Engineer: The target is a virulence factor domain-containing protein from the FCB group.

Target sequence: MIGMAEQTTYQVLYWREIPAQIRVYANSRPKSYQLPERFQLKIDRIAMEEGLANTDAYLEQWRWTDKATREGEPEKVAQQLIEELSSD

Starting minibinder: SVKKNIKIMKKYVKKAKKLGTISPSKLHWMLEVVKDEPDVLKDKELRKEALKVLKKMPGKLGKMFVEEVEKN

Predicted structure:
């Protein structure tokens, strides 16, 4: 199967529409990558402003996307995703 | 990598100890890391300090983190 590129399964963790973490699967095992800290700070700021800290309403807004695939080795796919999500 | 995540977690635990609080998003990140990569807990300093600091903190997320750590 020379010429068939490696496919990496991944998910992105969001709070509402704000991304916070990337999970890629290497040998069926998840590996976690953090997005830049400004995303965590934004999430925390909104949660504080809306009085959500320590509430179920805060916790229930965390969601992992459905599994998706992208061509590339796991580490490179994670870096691509970080760059894309960070570029706005 | 497991080593990079250990470093980040140690930084968050150290800051939480100093401040007496931890941001919800950082704590949630640590919870998800322990779920996905429990090997971070092979670092005994991290495991010991994380439990020590977060057991003293109120809140559901802290309890969830401590429970997850204690499974491993």
């Amino acid at each position: 199967m020379i010429g068939m590129a490696e496919q990496t399964t991944y998910q992105v963790l969001y709070w509402r529409e704000i991304p916070a973490q990337i999970r890629v699967y290497a040998n069926s095992r998840p590996k976690s990558y953090q997005l830049p800290e400004r995303f965590q700070l934004k999430i925390d700021r909104i949660a504080m402003e809306e009085g959500l800290a320590n509430t179920d309403a805060y916790l229930e807004q965390w969601r992992w996307t459905d599994k998706a695939t992208r061509e590339g080795e796991p580490e490179k796919v994670a870096q691509q995703l970080i760059e894309e999500l960070s570029s706005d | 990598s497991v080593k990079k995540n250990i470093k980040i977690m140690k930084k968050y635990v150290k800051k939480a100890k100093k401040l007496g609080t931890i941001s919800p998003s950082k704590l949630h990140w640590m919870l998800e890391v322990v779920k996905d990569e429990p090997d971070v807990l092979k670092d005994k300093e991290l495991r010991k300090e994380a439990l020590k600091v977060l057991k003293k903190m109120p809140g559901k997320l802290g309890k969830m983190f401590v429970e997850e750590v204690e499974k491993n």

Analyst: All structures and binding effects here are computational predictions, not experimental measurements.

Engineer: Suppose P24D/H28F were present. Would this design become a poorer binder?

Analyst: No, it is predicted to be a better one. Both positions sit in binder helix 2. Asp24 keeps proline's packing on target Tyr58 and adds a hydrogen bond to the backbone of target Asn54. Phe28 rests on target Trp62, as histidine does, but also reaches Leu13, plausibly because a larger, nonpolar ring suits that hydrophobic patch. Either edit could be responsible, and both enter the parent sequence.

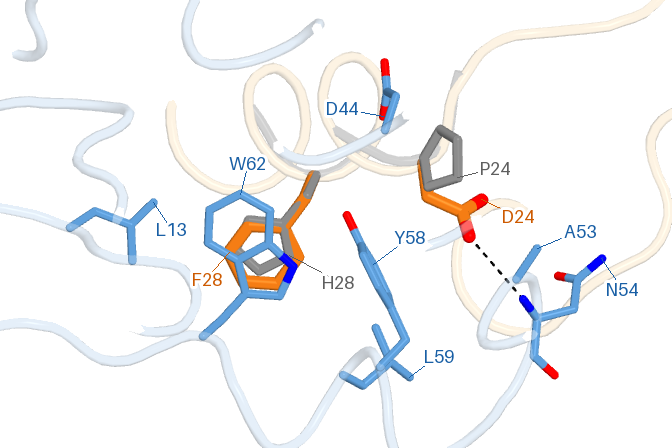
P24D/H28F near target Leu13, Asn54, Tyr58 and Trp62, with old side chains gray, new ones orange and target residues blue. Here and below, any dashes link polar atoms that lie close in one sampled model; the text goes by what most predictions agree on, which may be fewer bonds.

Engineer: In what direction, if any, would N5H/D24E/F28L move binding?

Analyst: Sharply downward, by prediction, with no reliable placement on the target. In the parent sequence, Asn5 in helix 1 hydrogen-bonds to the backbone of target Ser32. Histidine may not reproduce that geometry, while Glu24 lengthens a bonding side chain and Leu28 gives up a ring.

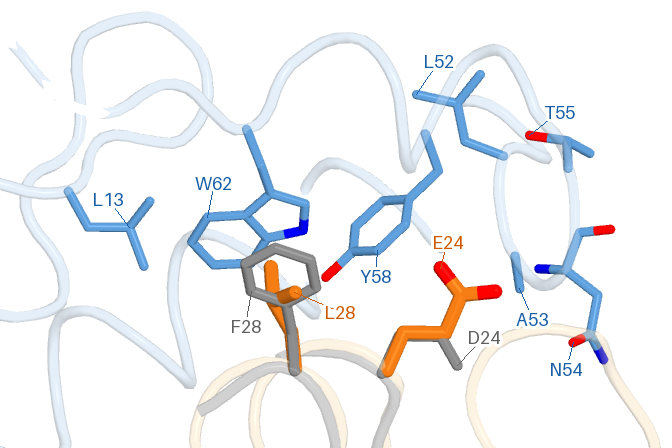
D24E/F28L overlaid on the parent pose, near target Leu13, Asn54, Tyr58 and Trp62.

Engineer: How does I8E/E37Q compare with the parent sequence in affinity?

Analyst: It falls short in the prediction. Gln37, in a binder loop, retains glutamate's packing on target Lys31 and its bond to the Ser32 backbone, but has no charge to complement the lysine. In helix 1, Ile8 lies against target Gln34, which Glu8 only grazes. Either loss could matter.

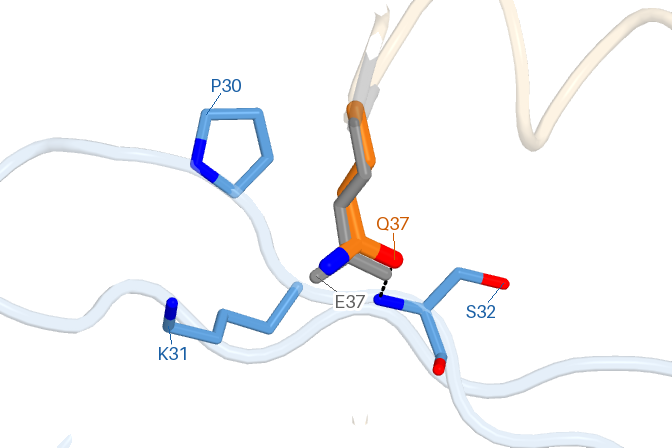
E37Q beside target Pro30, Lys31 and Ser32.

Engineer: Is V13I/D24P an upgrade or a downgrade?

Analyst: A large predicted downgrade. Binder position 13 has no lasting target contact with either side chain. Restoring Pro24 preserves packing on target Tyr58 but removes the Asn54 bond, although binder Asp36 gains one to target Ser32. These small shifts hardly explain so large a drop.

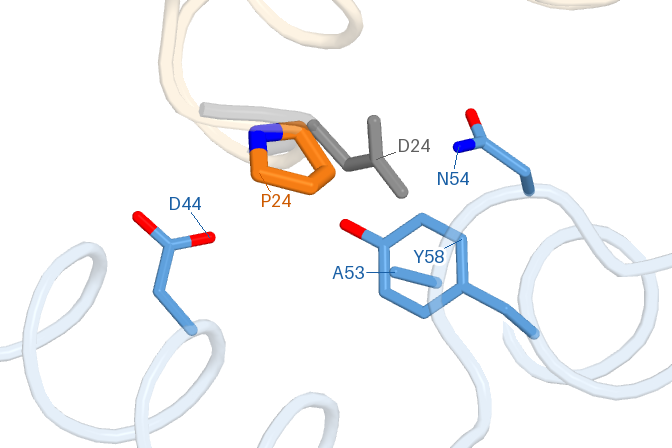
D24P near target Asp44, Asn54 and Tyr58.

Engineer: I only have budget for candidates that improve binding. Does D36S/K60L/L61R qualify?

Analyst: It doesn't; predicted binding plunges, and the pose is uncertain. The edits remove the charges behind the salt bridges from binder Asp36 to target Arg23 and from binder Lys60 to target Asp56. They also put a charge where Leu61, in helix 5, meets the target's nonpolar Leu59.

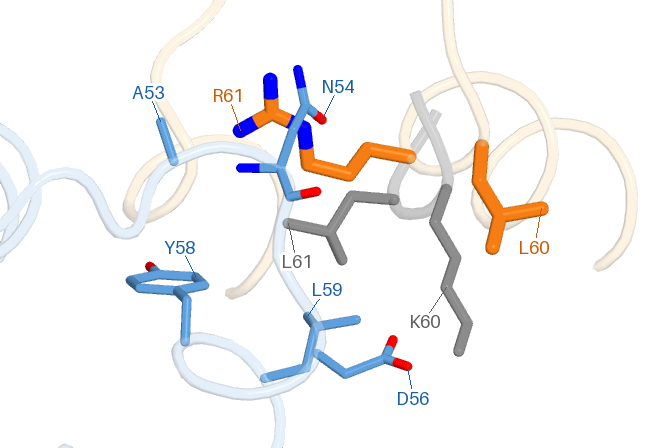
K60L/L61R overlaid on the parent pose, near target Asp56 and Leu59.

Engineer: Would F28I/V33A/D36Y make this a poorer binder?

Analyst: Yes, a much poorer one computationally, with no dependable pose. Tyr36 cannot form aspartate's salt bridge with target Arg23, and branched Ile28 may fit Leu13 and Trp62 less well than a flat ring. Binder Val33 only brushes target Gln21 and Ser32, so alanine has little direct contact to lose.

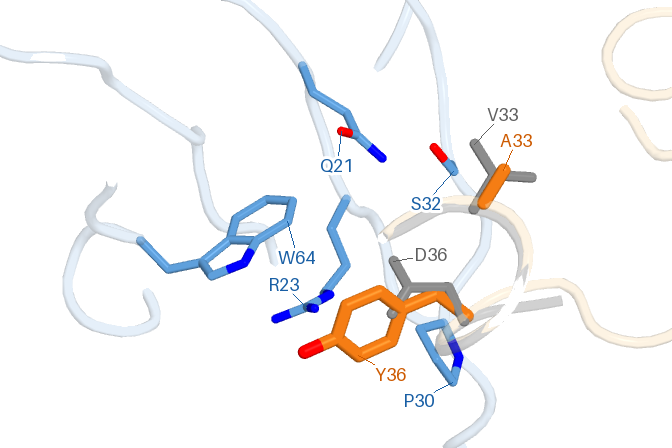
V33A/D36Y overlaid on the parent pose, near target Gln21, Arg23, Pro30 and Ser32.

Engineer: Which way would F28L/V33T/D36E move binding?

Analyst: Far downward in the model, again without a settled pose. Glu36 keeps the charge that pairs with target Arg23, so retaining it does not rescue this combination. Its extra length, the polar Thr33 or the lost ring at binder position 28 could each contribute.

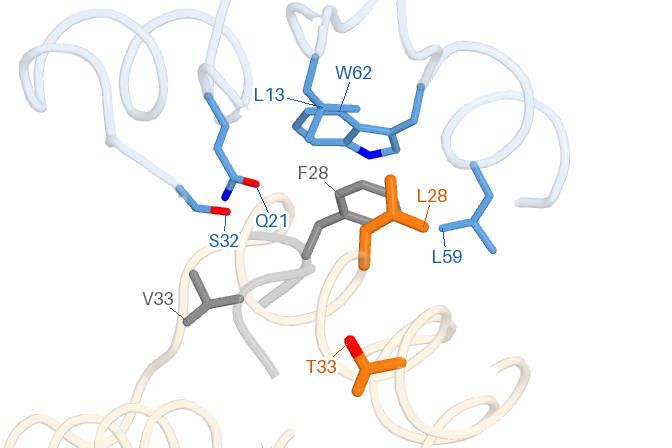
F28L/V33T near target Leu13, Gln21, Ser32 and Trp62.

Engineer: How does Y12W/W29F/E32Q compare with the parent sequence?

Analyst: It is predicted to outperform it. In helix 1, Trp12 replaces tyrosine's hydrogen bonds to target Gln34 and Gln40 with packing. In helix 2, the smaller Phe29 still covers target Gln21 and Gln34. Gln32 gives up the salt bridge to target Arg23, keeps its packing and hydrogen bond with Trp64, and adds packing on Gln21. Binder Lys26 also settles against target Glu37, and Asp36 bonds to target Ser32. Closer packing may outweigh the lost polar contacts. All three edits carry forward, with no individual credit.

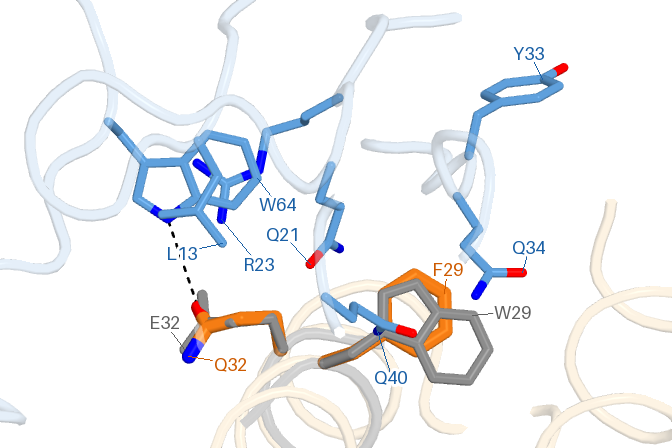
W29F/E32Q near target Gln21, Arg23, Gln34 and Trp64.

Engineer: Is K26R/F28M/A50L an upgrade or a downgrade?

Analyst: A steep downgrade, as modelled. Arg26 keeps the salt bridge to target Glu37 but loses lysine's packing there. Met28 touches target Trp62 without reaching Leu13. Position 50, in helix 4, has no stable target contact either way, though leucine's bulk might disturb the binder's fold.

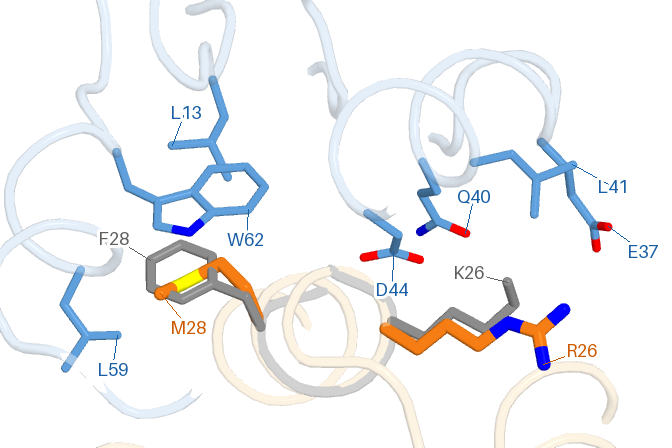
K26R/F28M near target Leu13, Glu37 and Trp62.

Engineer: Does N5L/F28M earn a place in my budget?

Analyst: It doesn't; expected binding drops heavily, and no trustworthy pose emerges. Leucine's side chain cannot make Asn5's hydrogen bond to the target Ser32 backbone, but that effect cannot be separated from replacing Phe28.

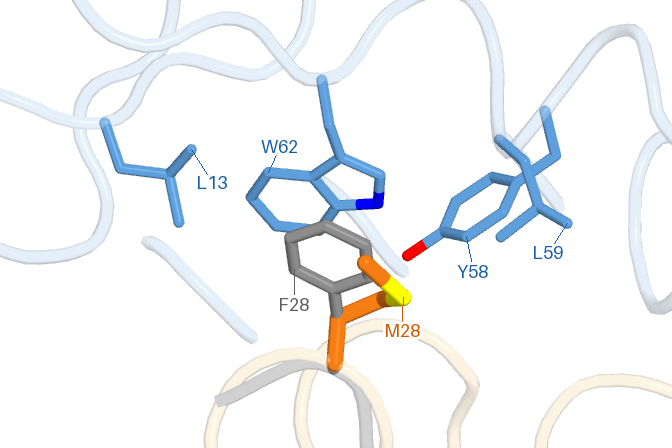
F28M overlaid on the parent pose, near target Leu13, Leu59 and Trp62.

Engineer: Suppose N5E/E37N were present. Would binding suffer?

Analyst: Yes, severely in the prediction, with the placement unresolved. Both parent residues bond to the backbone of target Ser32, on a strand. Glu5 lacks asparagine's side-chain donor, and Asn37 is shorter than glutamate and uncharged, so this attachment may fail from both sides.

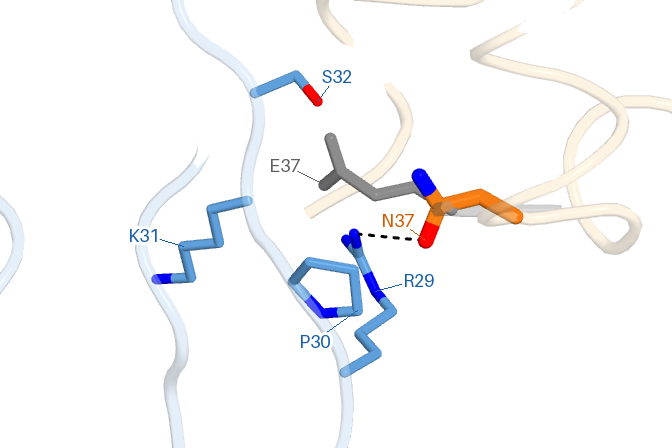
E37N near target Pro30, Lys31 and Ser32.

Engineer: In what direction would S23I/D24H move binding?

Analyst: Strongly downward, computationally, and no clear pose is found. Ser23, in the loop before binder helix 2, hydrogen-bonds to target Asp44, which isoleucine's side chain cannot do. His24 also brings a bulkier group to target Asn54 and Tyr58.

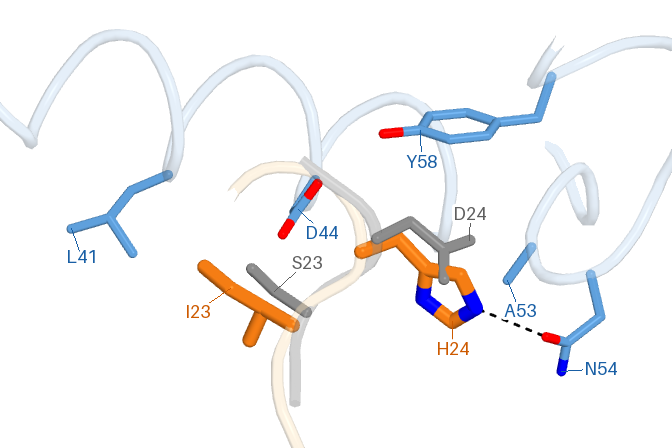
S23I/D24H near target Asp44, Asn54 and Tyr58.

Engineer: How does S1R/F28L compare in affinity?

Analyst: It is predicted to fall far short, with no credible pose. Ser1, at the binder's tip, bonds to the target Ser32 backbone, and arginine could be repelled by nearby target Lys31. Leu28 recurs in poor candidates, but always alongside other edits.

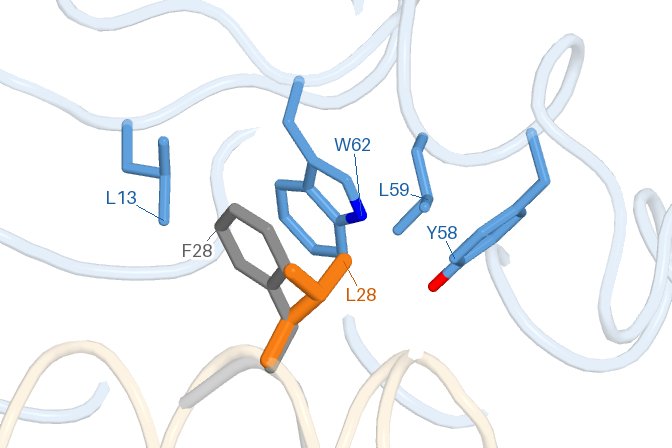
F28L overlaid on the parent pose, near target Leu13, Leu59 and Trp62.

Engineer: Is S1V/D24I/F29H an upgrade or a downgrade?

Analyst: A major predicted downgrade, without a defined pose. Val1 and Ile24 replace polar residues that bond to the target backbone at Ser32 and Asn54. His29 offers target Gln21 and Gln34 a smaller, more polar ring than phenylalanine, which may weaken packing.

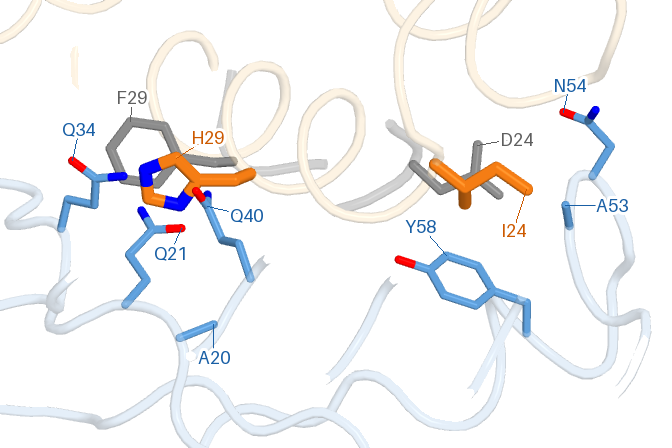
D24I/F29H overlaid on the parent pose, near target Gln21, Gln34, Asn54 and Tyr58.

Engineer: Would S1A/I8E/D39S qualify for my budget?

Analyst: No; modelled binding falls a long way. Ala1 trades the target Ser32 bond for packing on Lys31 and Tyr33. Glu8 loses isoleucine's light touch on target Gln34, while position 39, in helix 3, has no regular contact before or after. Binder Trp12 also stops packing on target Gln40, and Lys26 on target Glu37, suggesting a wider loosening.

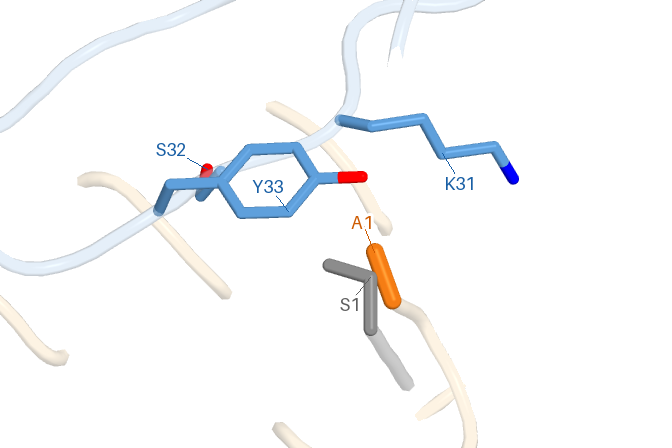
S1A beside target Lys31, Ser32 and Tyr33.

Engineer: Would S23G/D24K/A50L make a poorer binder?

Analyst: Yes, far poorer by prediction, and its position on the target is unclear. Gly23 removes the hydroxyl that serves target Asp44, Lys24 reverses the charge beside target Asn54, and Leu50 adds bulk away from the interface.

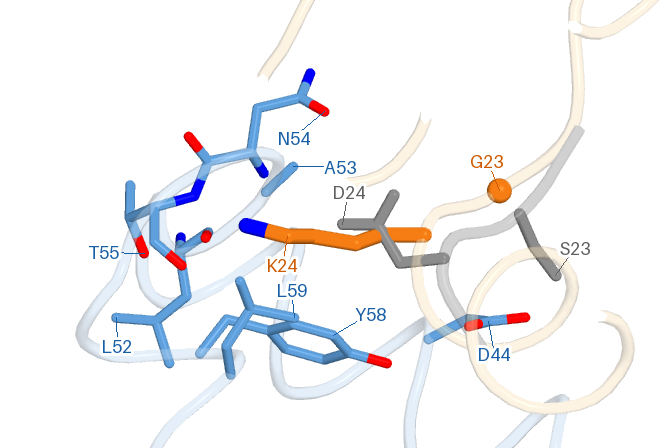
S23G/D24K overlaid on the parent pose, near target Asp44, Asn54 and Tyr58.

Engineer: Which way would F28M/L54G move binding?

Analyst: Upward, in the prediction, and both edits are kept. Met28 holds target Trp62 but loses Leu13, and binder Asp24 loses its bond to target Asn54. Binder position 54, in helix 4, has no persistent target contact as leucine or glycine. The contacts do not explain the gain; Gly54 might alter how the binder packs internally. Evidently Phe28 is not indispensable, and methionine's effect seems to depend on its companions.

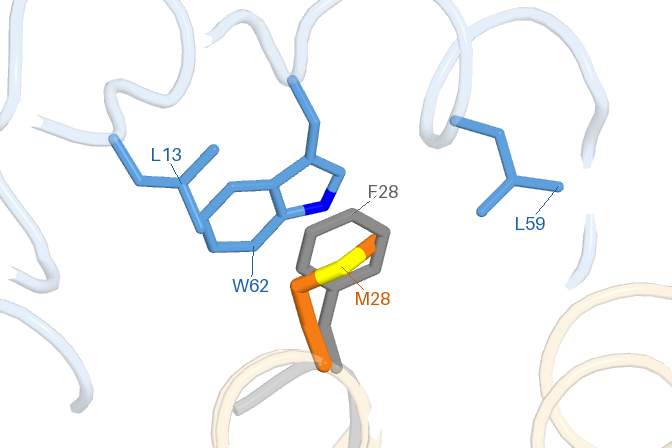
F28M near target Leu13, Leu59 and Trp62.

Engineer: Which design is best overall?

Analyst: That last candidate, with Y12W/P24D/H28M/W29F/E32Q/L54G relative to the start. It is predicted to bind far better than the starting design, with a confidently modelled interface.

Final sequence: SVKKNIKIMKKWVKKAKKLGTISDSKLMFMLQVVKDEPDVLKDKELRKEALKVGKKMPGKLGKMFVEEVEKN

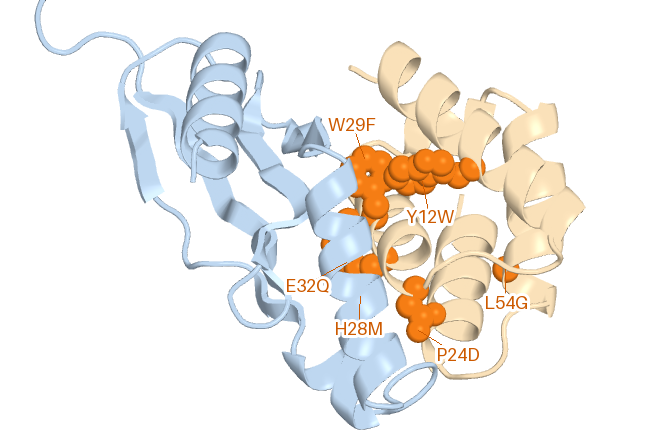
The final complex, with the target pale blue, the binder pale orange and side chains that differ from the start as orange spheres.

Engineer: What does this target want from a binder?

Analyst: The predictions favor an interface centred on binder helix 2, with phenylalanine or, in the right context, methionine at 28 against target Trp62. Aromatic binder residues Trp12 and Phe29 cover the target's Gln21, Gln34 and Gln40, while neutral Gln32 meets target Trp64 and Arg23. Nonpolar Ile8 and Leu61 pack on target Gln34 and Leu59.

Small polar side chains suit the start of helix 2: binder Ser23 and Ser25 bond to target Asp44, and Asp24 lies on target Tyr58. Binder Asn5 and Glu37 hold the target Ser32 backbone. Charges are matched, with binder Lys26, Asp36 and Lys60 facing target Glu37, Arg23 and Asp56.

The predictions discourage removing those polar and charged partners, replacing Asp24, or placing glutamate at 8 or leucine or isoleucine at 28. Every candidate combines edits, so these preferences remain inferences about the individual positions.